# Substitutions in a nanobody against a bacterial transcriptional regulator

## The starting design

We begin with a nanobody modelled against a transcriptional regulator from Gammaproteobacteria, possibly a single domain of it.

Target: MTQSVQQQRISKALKKVWKGLTVQQRGEAATAAGTSVEYLRQVLACGRSPGAPMAKSIEKALGGQVTRQQLRPDIFDGDFEPAAPKAQAKEGAK

Starting binder: DVQLVESGGGLVQPGGSLRLSCAASESISNVLLMAWYRQGPGEQRELVAVIFSMGTTNYADSVKGRFTISRDNAKNMVYLLMSNLRPEDTAVYYCNRGNEEPWGQGTQVTVSS

Predicted starting complex, target first:
């Protein structure tokens, strides 16, 4: 169960975001992500790993307050781009 | 998708104020979240403020207490009122509906004496 220092930092950051959301904001975010408030709590506060599509949906629903790289670093770490939007990458970036 | 046009940026002295505007090409009344982001020179785009459909807001720690996000669904507008501006607030500011393509051109804010 003891995780790397990086995993501990990610878990702490996600929990901080969860604690900073009001009950109403939690409901709105869950609805926007297409999930339940309880599932969102498990992901943000309890370390549950979402699938890649759900990680993207949660990021969008919270406006980037959490990122897909934080939620699934095993999947998205190699996809990180410095500062540039992802749609720009379709024009020739690898 | 909705076209978003940012405006209202400019050169301002430290301690000054600006109001940024974001005009949407289509109705935003059904958009669950609108947000402002900014990107400084050589930096990654960062979240500044969000406003949820029910009107509740959240802010990055660096701007809390100085910036106010609002939305006017009837006019399809989102605003960012910036006060007590600092040189570190210098950036191109973007509005978006959830950190999602496409991004607008942005509006430049420069805080310098």

Numbering runs sequentially along each chain and follows no antibody scheme. Every structure here, and every verdict on whether binding rises, falls or holds, is computed rather than measured.

The binder uses all three CDR loops. CDR1 rests against the target's Ala32, Leu62 and Gly63. CDR2 lies along the helix carrying the target's Gln24, Gln25 and Glu28, and also reaches its Gln65. CDR3 meets Glu59 and Lys60 on another target helix. From the framework, Tyr37 hydrogen-bonds to the backbone of the target's Gly63.

Each round substitutes binder residues in the best design so far and is compared with that design.

## Round 1: aspartate in place of Asn99

Predicted affinity after this CDR3 substitution stands below that of the starting design. Asn99 hydrogen-bonds to the target's Glu59, whereas the variant has no reliable placement. Aspartate cannot donate that bond and brings a like charge, which plausibly explains the loss.

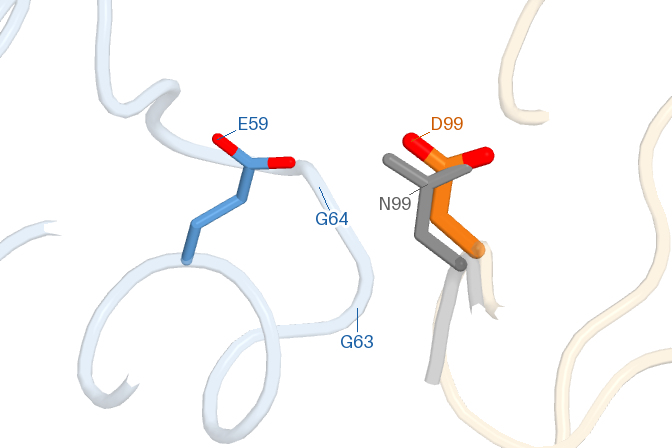
Aspartate in place of Asn99 near the target's Glu59, with the old side chain gray, the new one orange and target residues blue. Only one of the repeated predictions is pictured each time, with dashes for its possible hydrogen bonds; the text goes by what most predictions agree on, which may be fewer bonds.

## Round 2: isoleucine in place of Phe52

The binder is now expected to bind less readily. Phe52, in CDR2, lies against the target's Gln25 and Glu28, and with isoleucine the binding geometry becomes uncertain. A smaller, branched side chain may cover this helix less well than a flat ring.

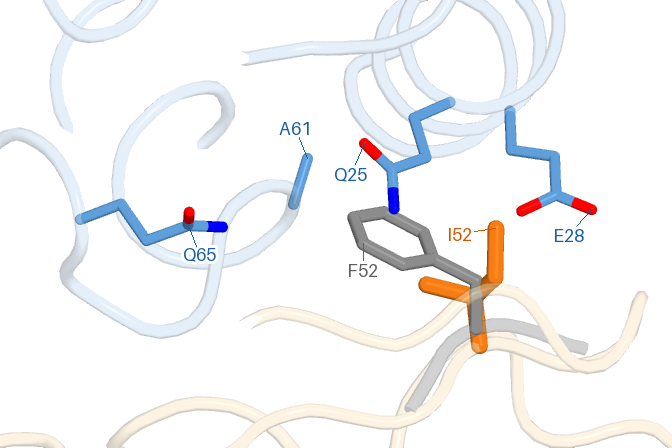
Isoleucine in place of Phe52, overlaid on the earlier pose beside the target's Gln25 and Glu28.

## Round 3: phenylalanine, isoleucine and aspartate in place of Leu32, Leu33 and Phe52

The model reports impaired binding and no dependable arrangement. The two CDR1 leucines normally touch the target's Ala32, Leu62 and Gly63. Aspartate at 52 could repel the target's Glu28, but we cannot separate the three effects.

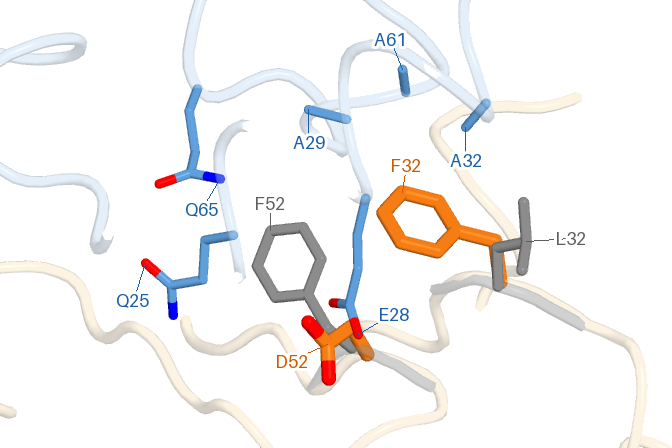
Phenylalanine and aspartate in place of Leu32 and Phe52, overlaid on the earlier pose near the target's Glu28 and Ala32.

## Round 4: lysine in place of Glu100

This variant's computed affinity sinks below that of the best design so far. Glu100, in CDR3, forms a salt bridge with the target's Lys60. Reversing its charge probably introduces repulsion, and the variant's position is unresolved.

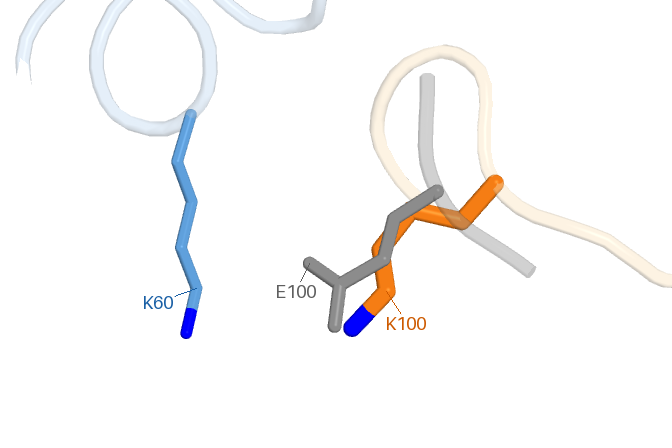
Lysine in place of Glu100 beside the target's Lys60.

## Round 5: methionine in place of Leu33

Predicted affinity falls short of the best design so far. Leu33 fits against the target's Leu62 and Gly63, while methionine yields no trustworthy complex. Both are hydrophobic, so shape or flexibility may be what matters.

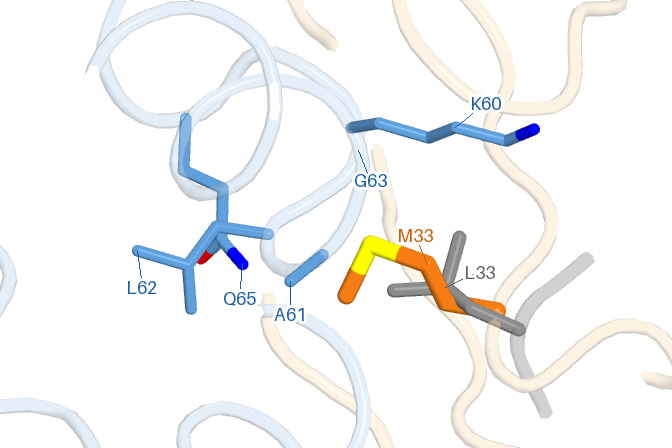
Methionine in place of Leu33 near the target's Leu62 and Gly63.

## Round 6: histidine in place of Asn58

The binder now binds less readily in the model. Asn58, in CDR2, hydrogen-bonds to the target's Gln65. Histidine can also form hydrogen bonds, but its ring may not suit the spacing, and no clear pose emerges.

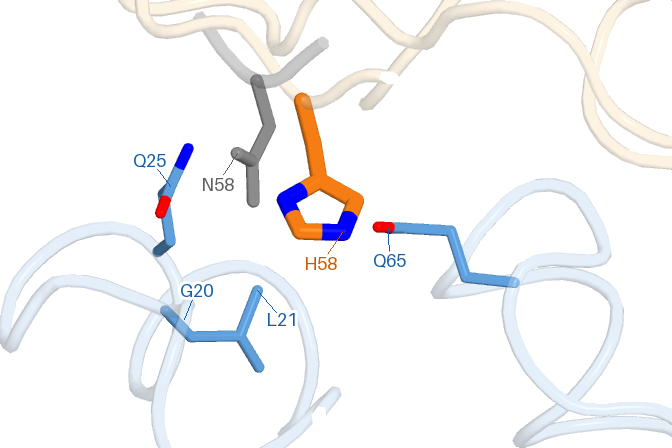
Histidine in place of Asn58 near the target's Gln25 and Gln65.

## Round 7: arginine in place of Glu100

The prediction is impaired binding. The salt bridge partner of the target's Lys60 is again replaced by a cation, and again the binder cannot be placed reliably. Positive charge seems unwelcome here.

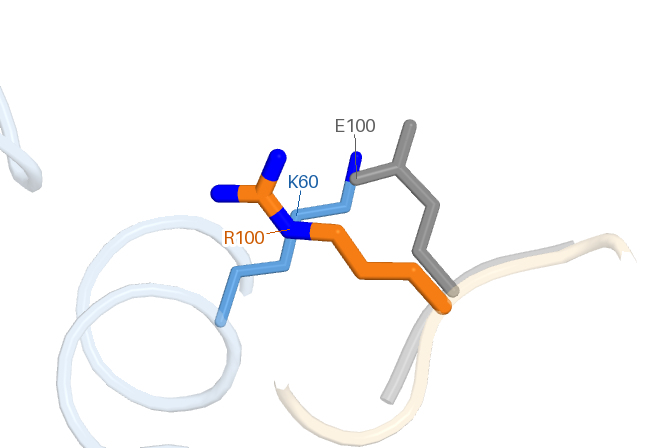
Arginine in place of Glu100 beside the target's Lys60.

## Round 8: alanine, aspartate and aspartate in place of Thr57, Asn58 and Glu101

Affinity is predicted to drop, and the docking is uncertain. Thr57 bonds to the target's Gln25 through its backbone, which alanine retains, and Glu101 has no steady contact. Disturbing Asn58's bond to the target's Gln65 is therefore a plausible cause, though not an isolated one.

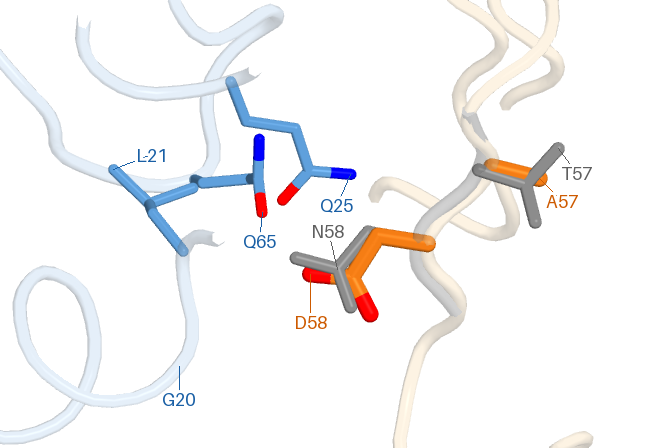
Alanine and aspartate in place of Thr57 and Asn58, overlaid on the earlier pose near the target's Gln25 and Gln65.

## Round 9: lysine in place of Asn58

Computed affinity stands below that of the best design so far, with no settled geometry. Like histidine and aspartate, lysine may be a poor substitute for a small neutral amide facing the target's Gln65.

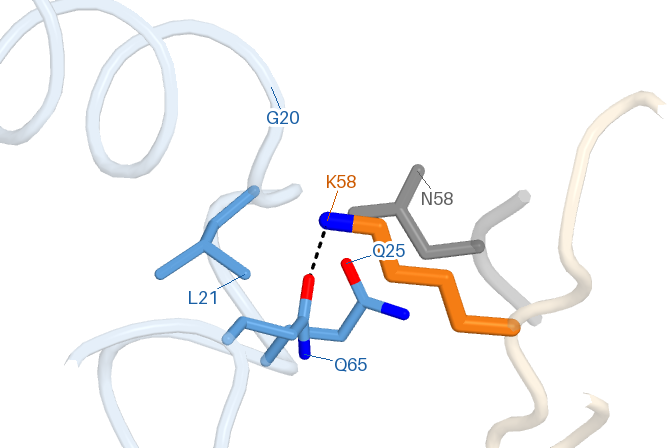
Lysine in place of Asn58 near the target's Gln25 and Gln65.

## Round 10: phenylalanine, glutamate and lysine in place of Val50, Phe52 and Glu101

The binder is expected to bind less readily, and its placement is unclear. Val50, in CDR2, only grazes the target's Leu62 and Gln65. Added bulk there could interfere, as could an acid at 52 beside the target's Glu28.

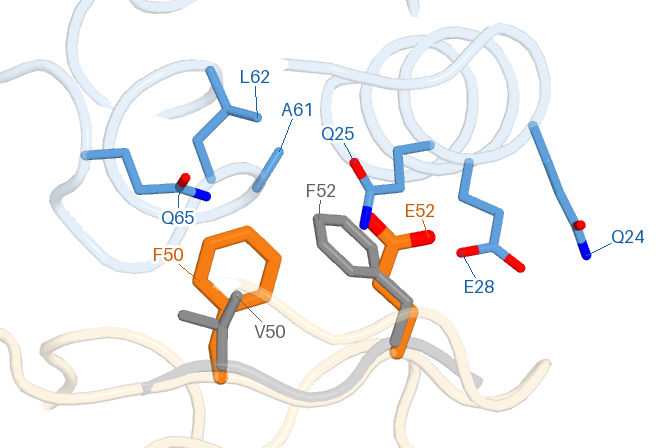
Phenylalanine and glutamate in place of Val50 and Phe52, overlaid on the earlier pose near the target's Glu28, Leu62 and Gln65.

## Round 11: histidine, tyrosine and glycine in place of Leu33, Val50 and Met54

Modelled binding is impaired, without a credible pose. Glycine removes the CDR2 side chain that lies against the target's Gln24 and Glu28, while two rings replace aliphatic residues near its Leu62. Any of these could contribute.

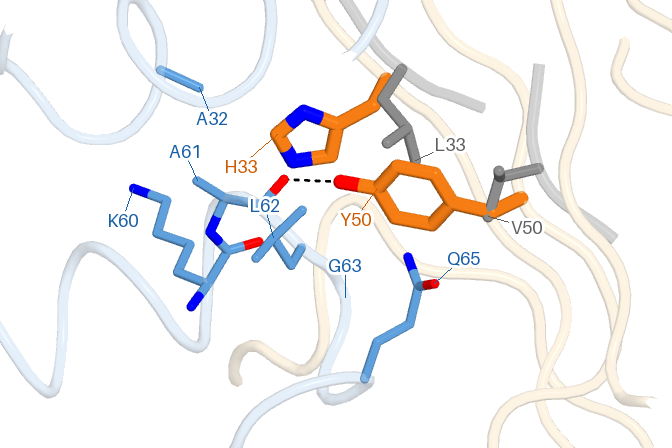
Histidine and tyrosine in place of Leu33 and Val50 near the target's Leu62, Gly63 and Gln65.

## Round 12: threonine in place of Leu32

This variant's predicted affinity rises above that of the starting design. Threonine touches the target's Ala32 just as leucine does, and the pose shifts. The contacts do not explain the gain. We carry Thr32 forward.

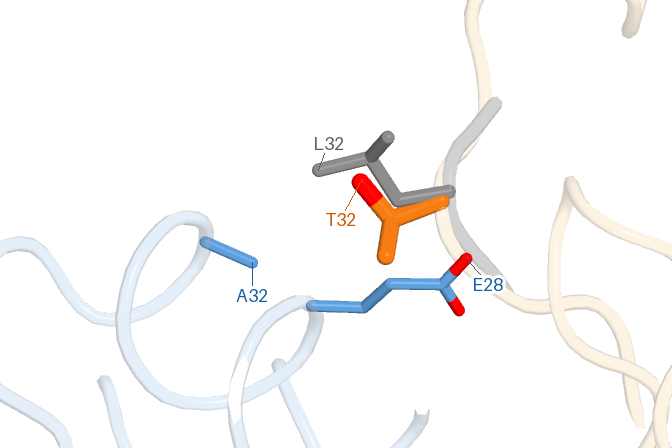
Threonine in place of Leu32 near the target's Glu28 and Ala32, with the old binder overlaid on the new pose.

## Round 13: leucine, proline and arginine in place of Val31, Leu33 and Met54

Predicted affinity stands above that of the best design so far. Arg54 gives up methionine's contact with the target's Gln24 but stays against Glu28 and adds a salt bridge to it. Pro33 keeps contact with the target's Leu62 and Gly63 and adds Ala61. Leu31 brushes the target's Thr31 and Ala32, where valine has no steady contact.

The pose shifts, moving the binder's Thr32 from the target's Ala32 to Lys60 and loosening Tyr37's packing against the target's Gly63. Charge pairing and proline's compact, rigid ring are both plausible benefits, but neither is tested alone. All three substitutions carry forward.

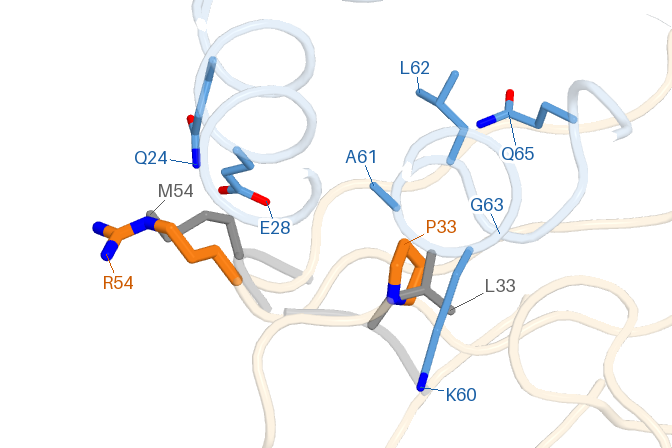
Proline and arginine in place of Leu33 and Met54 near the target's Glu28, Ala61, Leu62 and Gly63.

## Round 14: threonine in place of Glu100

The binder is expected to bind about as before. Threonine loses the salt bridge and only skims the target's Lys60. The bridge thus looks dispensable in this design, suggesting that lysine and arginine suffer mainly from repulsion. Glu100 stays.

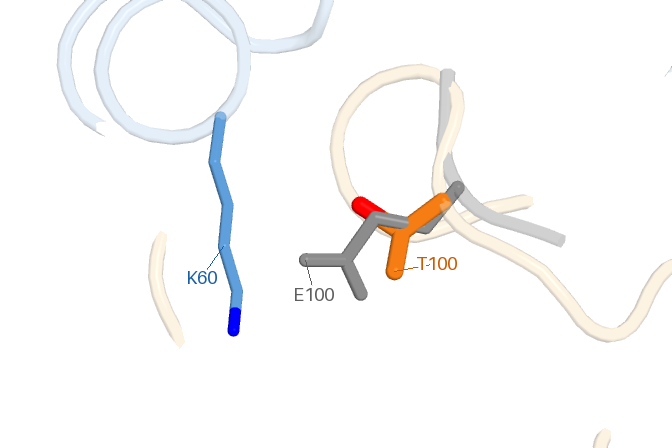
Threonine in place of Glu100 beside the target's Lys60.

## Round 15: aspartate in place of Asn99

The model reports impaired binding in this newer background too. The hydrogen bond to the target's Glu59 disappears, leaving only glancing contact with Glu59 and Arg68. The pose shifts and framework Gln44 bonds to the target's Asp79, apparently without compensating. Asn99 stays.

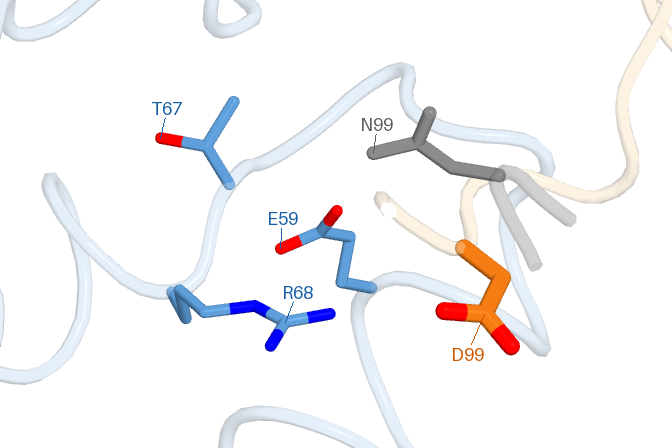
Aspartate in place of Asn99 near the target's Glu59 and Arg68.

## Round 16: isoleucine, methionine and aspartate in place of Pro33, Arg54 and Asn58

Computed affinity sinks far below that of the best design so far, and the complex is no longer well defined. The substitutions remove proline's fit against the target's Ala61 to Gly63, the salt bridge to its Glu28, and the amide now bonding to its Gln25 and Gln65. Their separate costs are unknown.

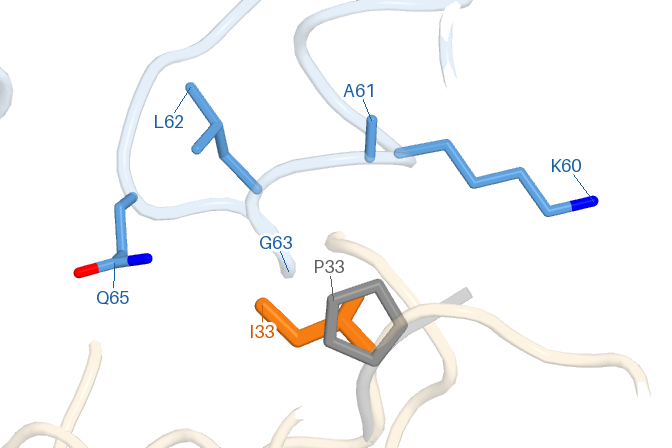
Isoleucine in place of Pro33, overlaid on the earlier pose near the target's Ala61, Leu62 and Gly63.

## Round 17: asparagine in place of Thr57

Predicted affinity stands below that of the best design so far. Either CDR2 residue makes only faint contact with the target's Gln25, but the pose shifts. The binder's Thr32 and Ser53 gain hydrogen bonds to the target's Glu28, while Arg54 loses its packing there and Thr32 leaves the target's Lys60. The lost packing may outweigh the new bonds, and Thr57 stays.

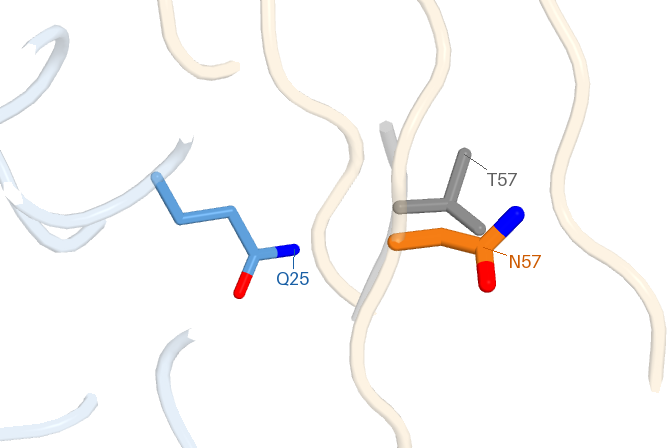
Asparagine in place of Thr57 near the target's Gln25.

## Round 18: leucine in place of Thr32

The binder is now expected to bind more readily. The pose shifts, and leucine, like threonine, rests on the target's Lys60. Its larger hydrophobic surface may suit lysine's aliphatic stem. This reverses round 12, when position 32 faced the target's Ala32, so the preference seems to depend on the surroundings. Leu32 is kept.

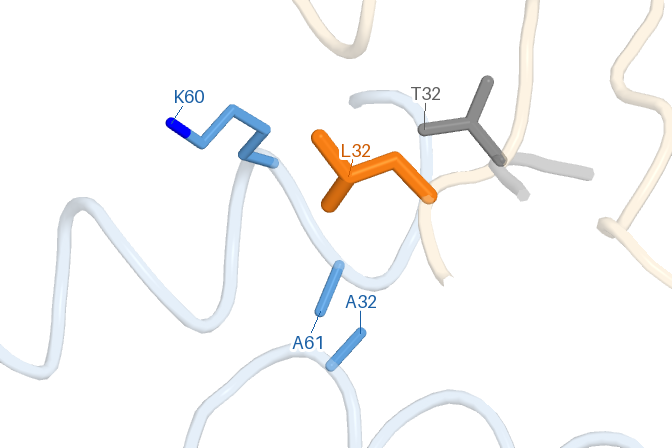
Leucine in place of Thr32 near the target's Ala32, Lys60 and Ala61.

## What this target wants from a binder

The best design overall comes from round 18: DVQLVESGGGLVQPGGSLRLSCAASESISNLLPMAWYRQGPGEQRELVAVIFSRGTTNYADSVKGRFTISRDNAKNMVYLLMSNLRPEDTAVYYCNRGNEEPWGQGTQVTVSS

It differs from the start by Leu31, Pro33 and Arg54. Its predicted binding is far better, although the modelled interface is only moderately certain.

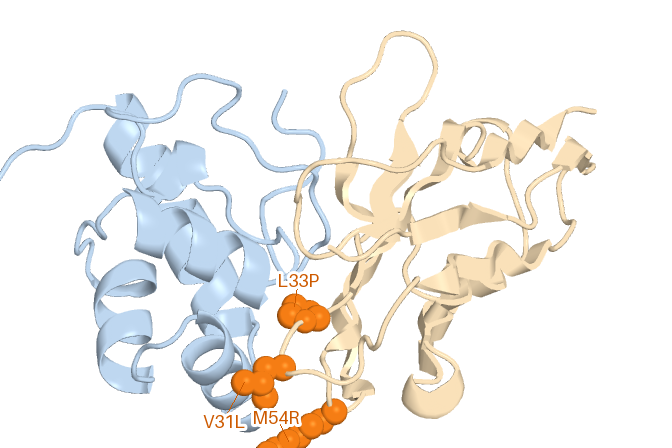
The final complex, with the target pale blue, the binder pale orange and side chains that differ from the start as orange spheres.

Along the target's Gln25 and Glu28, the predictions favor an aromatic ring at binder position 52 and arginine at 54, with Ser53 and Thr56 supplying hydrogen bonds. Against the target's Lys60 to Gly63, they favor leucine at 32 alongside proline at 33. The evidence for Pro33 and Arg54 is shared with Leu31, since they enter together.

The predictions also favor small neutral amides: Asn58 for the target's Gln65 and Asn99 for its Glu59. Position 100, facing the target's Lys60, accepts glutamate or neutral threonine.

They argue against positive charge at 100, aspartate at 99, histidine or lysine at 58, isoleucine at 52, methionine at 33 and asparagine at 57. Acids at 52 or 58 and large rings at 50 also look unfavorable, though they appear only in combination with other substitutions.